Binder design against an MJ1316 domain protein

The target was the MJ1316 RNA cyclic group end recognition domain-containing protein from Desulfobulbaceae.

Target sequence: MIPIHKLLSRIRWDPEFGGADFKIGYYDRIEDDIVIVPMKRLSLDPIDHFSFAVYDDSDGLQRVPLHRIRRVYRNDELIWERPR

Starting minibinder sequence: GVEEAEKELERIKRKYRDKVESDENVEKMGRELEKFREKLERLKALSGGEDKKKYEQMLDVVDAAEDLINIIKDLPGYEEEAKRRLKELLQ

Co-folded model of the target and the binder:
């Protein structure tokens, strides 16, 4: 399994691979569960390899550490999953 | 049980907190963390309630450390920052 930072870099910089519908499954400590959101709802700063932002209707942008990412889907197909 | 796993995590932290500048030791820590992850997954699968949450918390630390280790290996422009964060995580 490739490191998450390499996968995100490929999504950002490889137009043939990145030109798809992506979803991120991350662990939400408040829900105590994995939450799946479209990548369009995430703010991925190209110089921040340690966290991402996700929009929450209640609290606005929330910063989440990258290590909380558990799954990545490309066109609804699971393409990356953290070992569990 | 949980106490044994907590002691193992503390052992790994103590062993490596002053060795993050050494690429050899960062790699060794990564191998120890992989074995520890496998143990935590087995213990978590057999657990429930508060114990399961404690195993999840330890796995969160393992996930954080492994991501930082991969950044150290792969991203020279971020190696110094990743090493600082790794040292903090190991406190």
């Amino acid at each position: 399994m490739i490191p998450i930072h390499k996968l995100l870099s490929r999504i950002r910089w490889d137009p043939e691979f990145g030109g798809a519908d992506f979803k991120i499954g991350y662990y939400d400590r408040i829900e105590d569960d994995i939450v799946i959101v479209p990548m369009k709802r995430l703010s991925l700063d190209p110089i921040d390899h340690f966290s991402f932002a996700v929009y929450d209707d209640s609290d606005g942008l929330q910063r989440v550490p990258l290590h909380r990412i558990r799954r990545v889907y490309r066109n609804d197909e699971l393409i990356w999953e953290r070992p569990r | 049980g949980v106490e044994e796993a907590e002691k193992e995590l503390e052992r790994i932290k103590r062993k490596y907190r002053d060795k993050v500048e050494s690429d050899e030791n960062v790699e060794k820590m990564g191998r120890e963390l992989e074995k520890f992850r496998e143990k935590l997954e087995r213990l978590k699968a057999l657990s429930g309630g508060e114990d399961k949450k404690k195993y999840e918390q330890m796995l969160d630390v393992v996930d954080a450390a492994e991501d930082l280790i991969n950044i150290i290996k792969d991203l020279p422009g971020y190696e110094e920052e990743a090493k600082r964060r790794l040292k903090e995580l190991l406190q």

All structures and binding effects here were computed rather than measured, and experiments might show something different.

Variant 1. The predicted affinity conferred by E41D roughly equalled that of the starting design, which remained the incumbent. In the binder's second helix, the shorter aspartate lay against target R84 as glutamate had, and kept the negative charge.

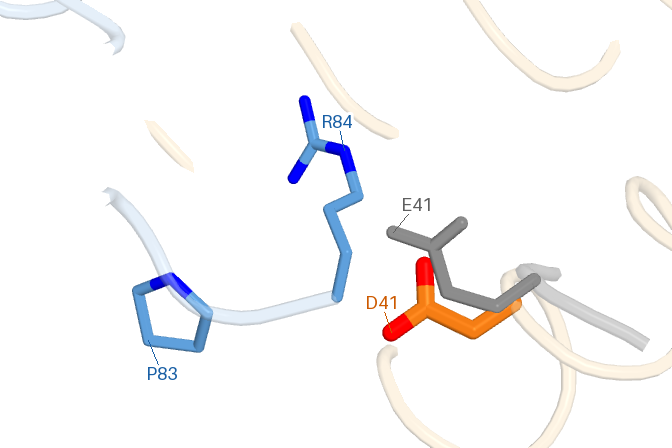
E41D beside target P83 and R84, with the old side chain gray, the new one orange and target residues blue. Each close-up shows one of several predicted models, with close polar atoms joined by dashes; the text goes by what most predictions agree on, which may be fewer bonds.

Variant 2. R37K was likely an improvement, and it became the incumbent. Arginine, in helix 2, had hydrogen-bonded to the backbone of target P83 but held its positive charge near target R84. Lysine kept the bond without that close approach, which probably eased repulsion.

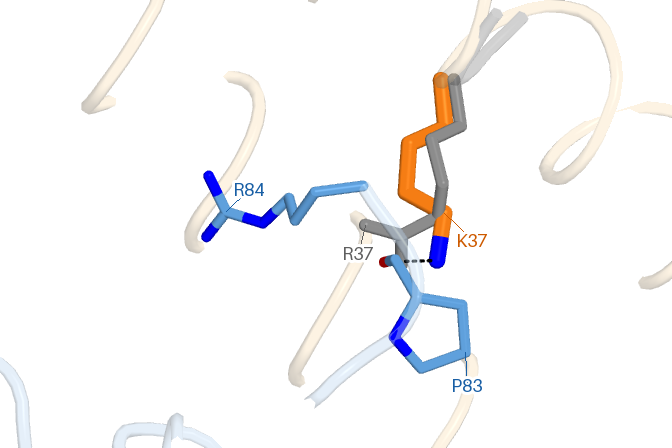
R37K with target P83 and R84.

Variant 3. The computed effect of E56D on binding, judged against the incumbent, was a reduction. Glutamate, in helix 3, had touched target Y27 and formed salt bridges with target R70 and R84. Aspartate retained only R84, suggesting that it had the charge but lacked the reach.

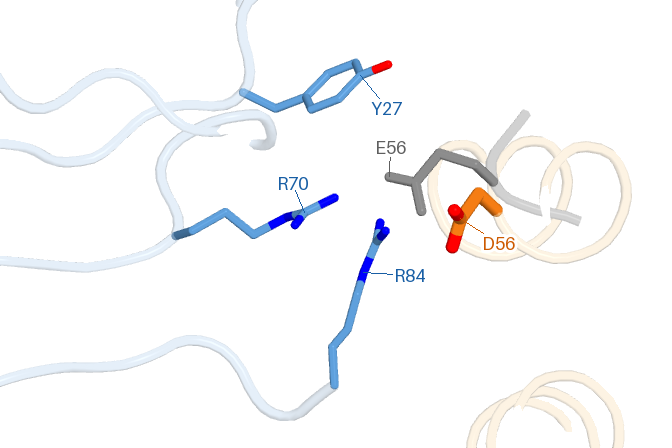
E56D with target Y27, R70 and R84.

Variant 4. With K44F, predicted binding went up, and the mutation joined R37K in the incumbent. Lysine had placed a positive charge from helix 2 near target R84, whereas phenylalanine rested against that arginine. Relief of repulsion and the new packing plausibly both helped, even though binder K37 lost its bond to target P83.

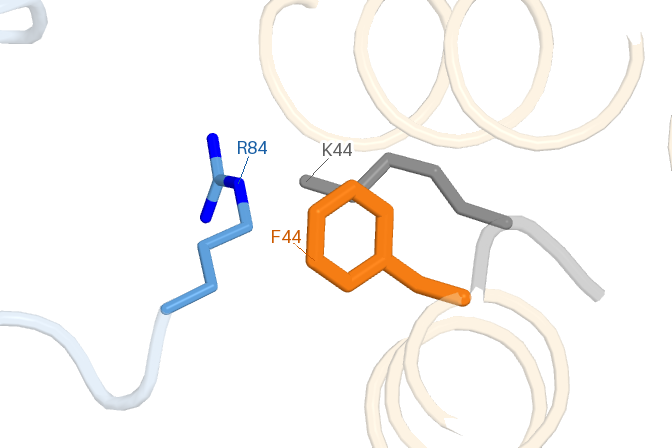
K44F with target R84.

Variant 5. The modelled affinity conferred by E56A trailed that of the incumbent. Alanine gave up the salt bridges to target R70 and R84 and made no lasting contact of its own. Binder D60 also lost its pairing with target R68, so the disturbance seemed to spread along helix 3.

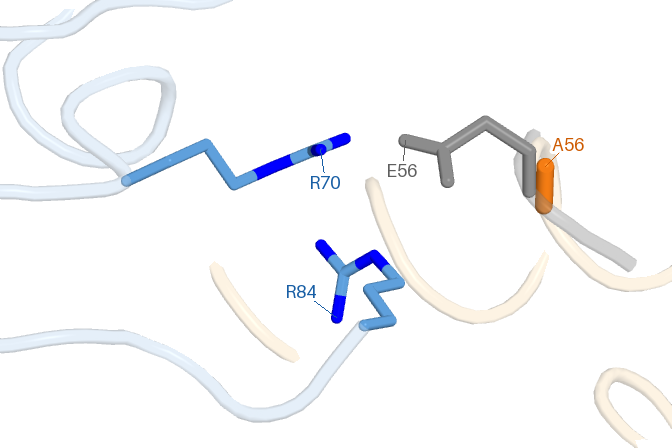
E56A with target R70 and R84.

Variant 6. D63Q was likely a large setback. Aspartate, in helix 3, had lain against target H67 and R82 and paired with R84. With glutamine, the complex could not be modelled reliably. The lost charge was a reasonable suspect in so basic a patch, though extra length may also have mattered.

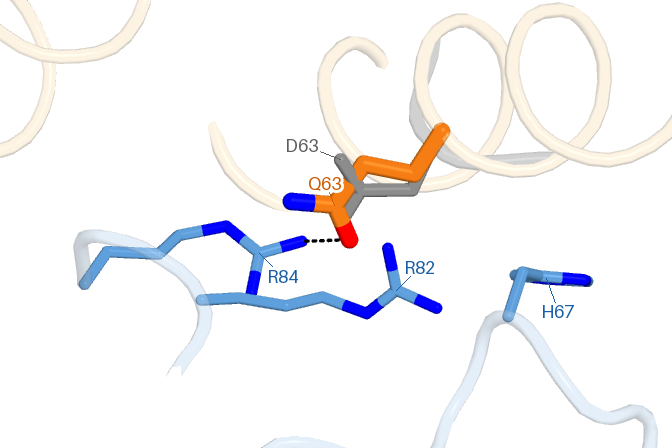
D63Q with target H67, R82 and R84.

Variant 7. The predicted effect of D74E on binding was a large reduction. Aspartate, late in helix 3, had hydrogen-bonded to target H5 and packed against H5 and K6. Glutamate kept all of this and added a salt bridge to K6, so the contacts did not explain the decline.

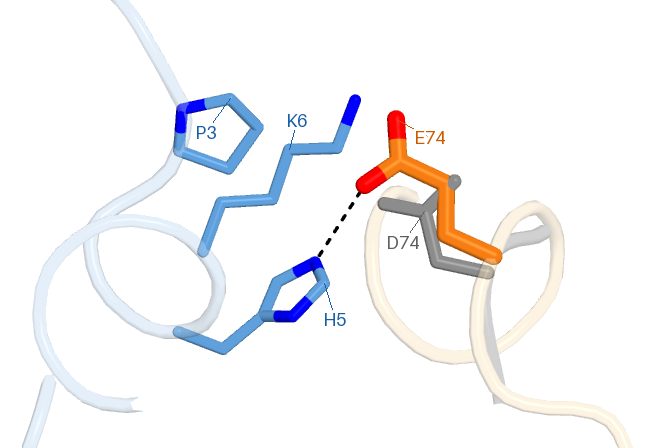
D74E with target P3, H5 and K6.

Variant 8. With A64P and L68F together, computed binding fell steeply. In helix 3, alanine had touched target H67, and leucine target F50. The variant yielded no trustworthy binding arrangement. Proline tends to disrupt helices and phenylalanine needs more room, but their effects could not be separated.

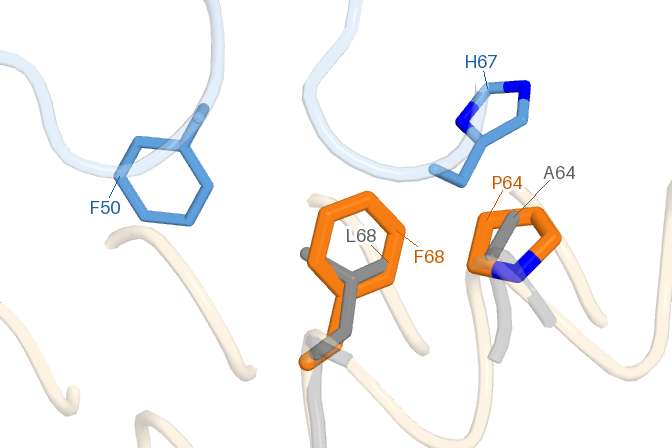
A64P and L68F with target F50 and H67.

Variant 9. The predicted affinity conferred by E41R and E81Y fell far below the incumbent's. Position 41 still touched target P83, and position 81, in helix 4, still touched target F50. However, binder F44, D63 and L68 lost packing against target R84, H67 and F50, respectively. Replacing acids with a base and an aromatic may have suited the basic target poorly, but neither mutation could be singled out.

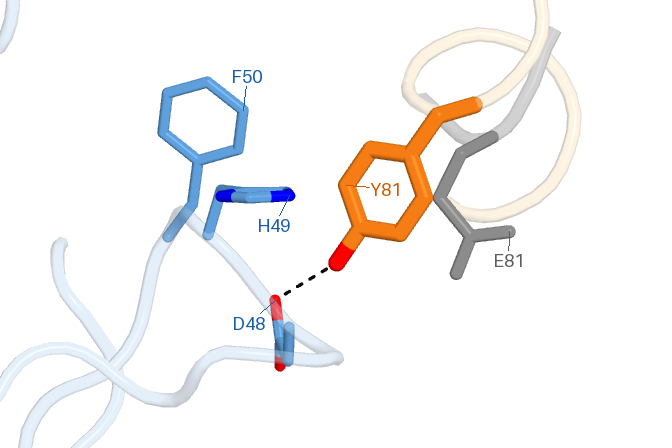
E81Y with target D48, H49 and F50.

Variant 10. E81A was likely a setback. Alanine still met target F50, but binder I71 and L75 slipped off target H49, and binder D63 off target R82. Glutamate's charge or shape may have helped to seat the binder, although its own contact did not show how.

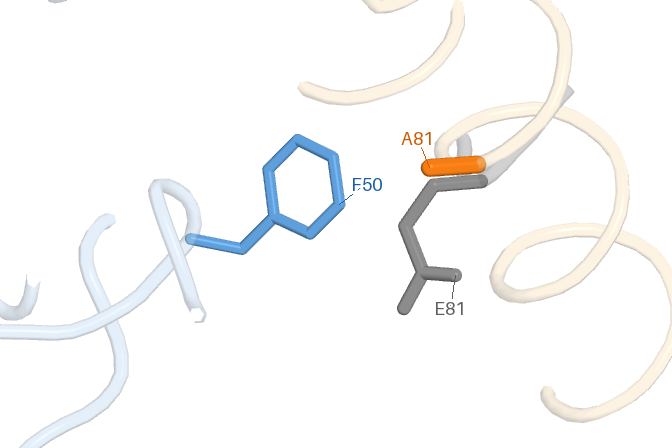
E81A with target F50.

Variant 11. The modelled effect of D60E with E80K was a reduction in binding. In helix 3, glutamate kept aspartate's hydrogen bond to target H67 and salt bridge to R68, adding packing on H67 and a bridge to target R29. Position 80, in helix 4, had no steady contact before or after. Binder D63 lost its packing against H67, and the added positive charge may have been unwelcome, but the cause remained unresolved.

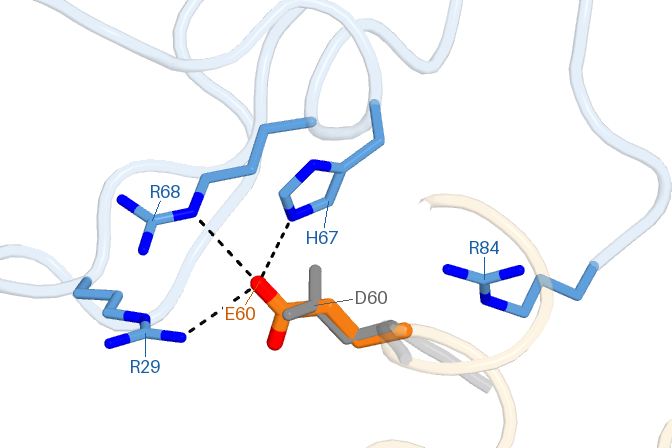
D60E with target R29, H67, R68 and R84.

Variant 12. With E56Q, predicted binding went down sharply. Glutamine touched target Y27 and hydrogen-bonded to Y27 and R70, replacing the salt bridges to R70 and R84. Binder D60 also lost its hold on target H67 and R68. Taken with E56D and E56A, this suggested that position 56 needed both charge and length, though it left unclear why glutamine fared worse than alanine.

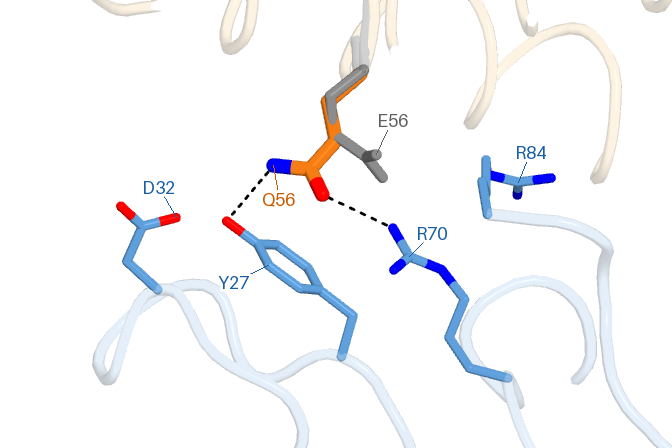
E56Q with target Y27, D32, R70 and R84.

Variant 13. The computed affinity conferred by L59E and N70R lagged far behind the incumbent's. In helix 3, leucine had packed against target R84, and asparagine against target P3. No dependable complex emerged for the variant. Lost hydrophobic packing or a new positive charge near the target's N-terminus could each have been responsible.

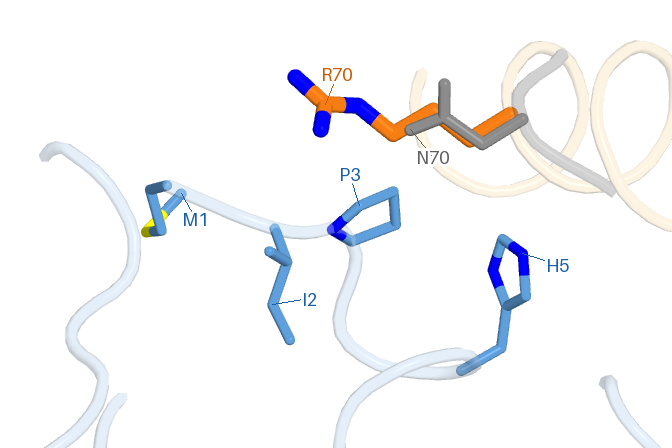
N70R with target M1, I2, P3 and H5.

Variant 14. A64S was likely a setback. Serine touched target H67 as alanine had, while binder I71 lost contact with target H49. The hydroxyl may have fitted poorly in a tight spot, and serine also supports helices less well than alanine.

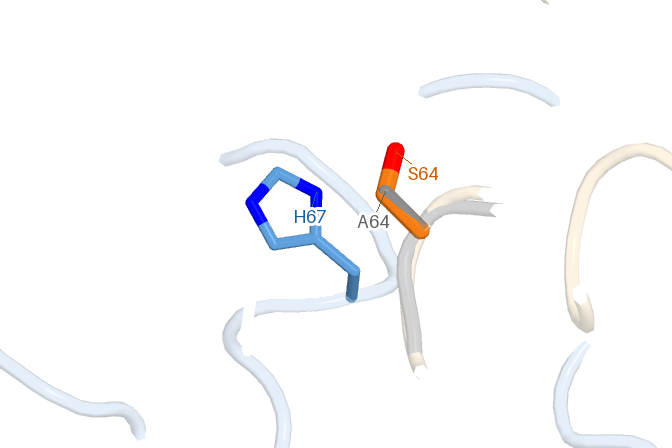
A64S with target H67.

Variant 15. The predicted effect of A64V on binding was a large reduction. Alanine had sat against target H67, but with valine the binder could not be placed with confidence. Serine, valine and proline are all larger and poorer helix formers than alanine, so crowding or a weakened helix could account for the results at this position.

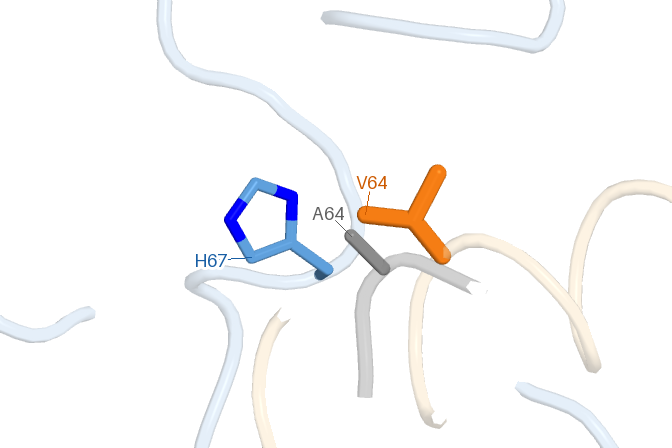
A64V with target H67.

Variant 16. With F44S, modelled binding went down. Serine did not maintain phenylalanine's contact with target R84, and binder E56 lost its bridge to target R70. Since serine is also uncharged, the result suggested that the ring contributed something beyond the removal of lysine's charge.

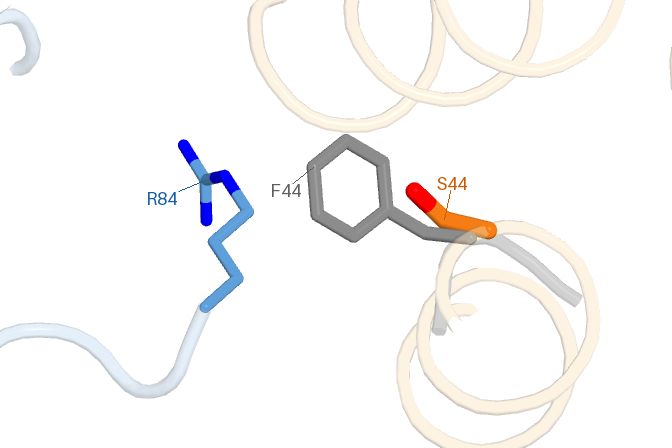
F44S with target R84.

Variant 17. The predicted affinity conferred by E41L and L68I exceeded that of the incumbent, and both were carried forward. Leucine at 41 packed against target R84 as well as P83, where glutamate had touched only P83. Isoleucine at 68 lost steady contact with target F50, as did binder Y78. Broader packing at 41 was a possible explanation, but the mutations were not tested separately.

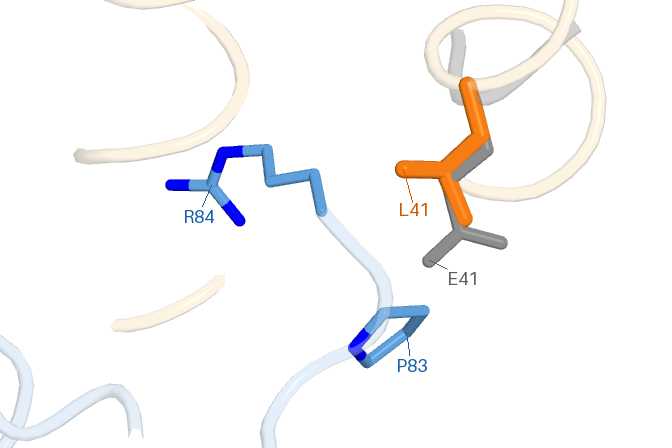
E41L with target P83 and R84.

Variant 18. A82G was likely a wash, and the incumbent stood. In helix 4, glycine only grazed target F50, where alanine had packed, while binder I68 came into contact with that ring. The methyl group seemed dispensable, perhaps because I68 compensated.

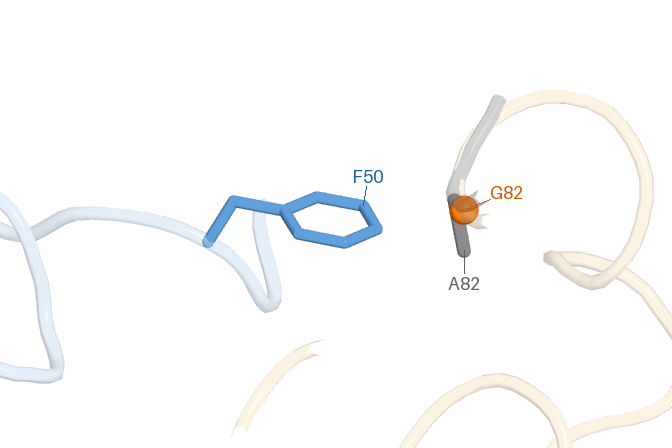
A82G with target F50.

Variant 19. The computed effect of L41G on binding was about neutral, so leucine stayed. Glycine lost target P83 and scarcely met R84, and binder F44 also came off R84. This argued against leucine's packing as the source of the gain in variant 17, leaving glutamate's removal or L68I as candidates.

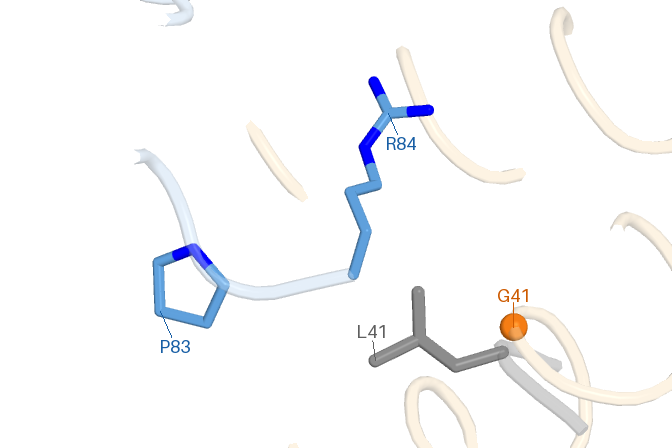
L41G with target P83 and R84.

The best design overall was variant 17, carrying R37K, E41L, K44F and L68I. Its predicted binding was far better than that of the starting design, and its interface was modelled with confidence.

Final sequence: GVEEAEKELERIKRKYRDKVESDENVEKMGRELEKFKEKLLRLFALSGGEDKKKYEQMLDVVDAAEDIINIIKDLPGYEEEAKRRLKELLQ

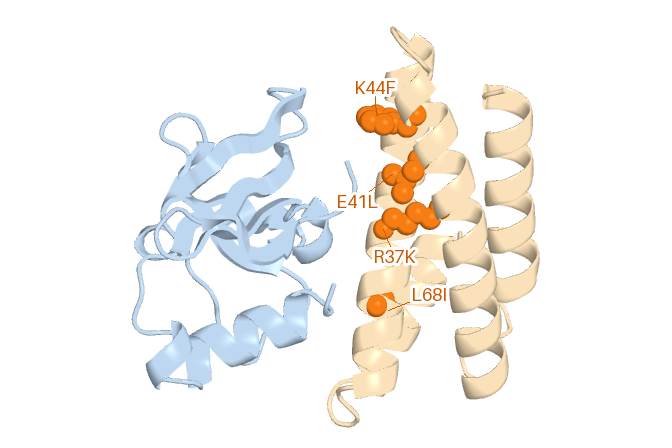
The final complex, with the target pale blue, the binder pale orange and side chains that differ from the start as orange spheres.

For this target, the predictions favored an acidic face on binder helix 3. Binder E56 paired with target R70 and R84, D60 with R68, D63 with R84, and D67 with R82. At the other end, binder D74 engaged target H5 and K6. Length appeared to matter alongside charge, with glutamate preferred at 56 and aspartate at 74.

Around these charges, the predictions favored an aromatic side chain at binder position 44 against target R84, alanine at 64 against target H67, and glutamate at 81 beside target F50. Binder L59 also packed against R84, while I71, L75 and Y78 covered the target patch around H49, though none was tested alone. Position 41 accepted several side chains, and position 82 accepted glycine.

The predictions disfavored neutralizing binder positions 56 or 63, enlarging position 64, and holding a positive charge close to target R84. An added salt bridge did not by itself ensure better predicted binding.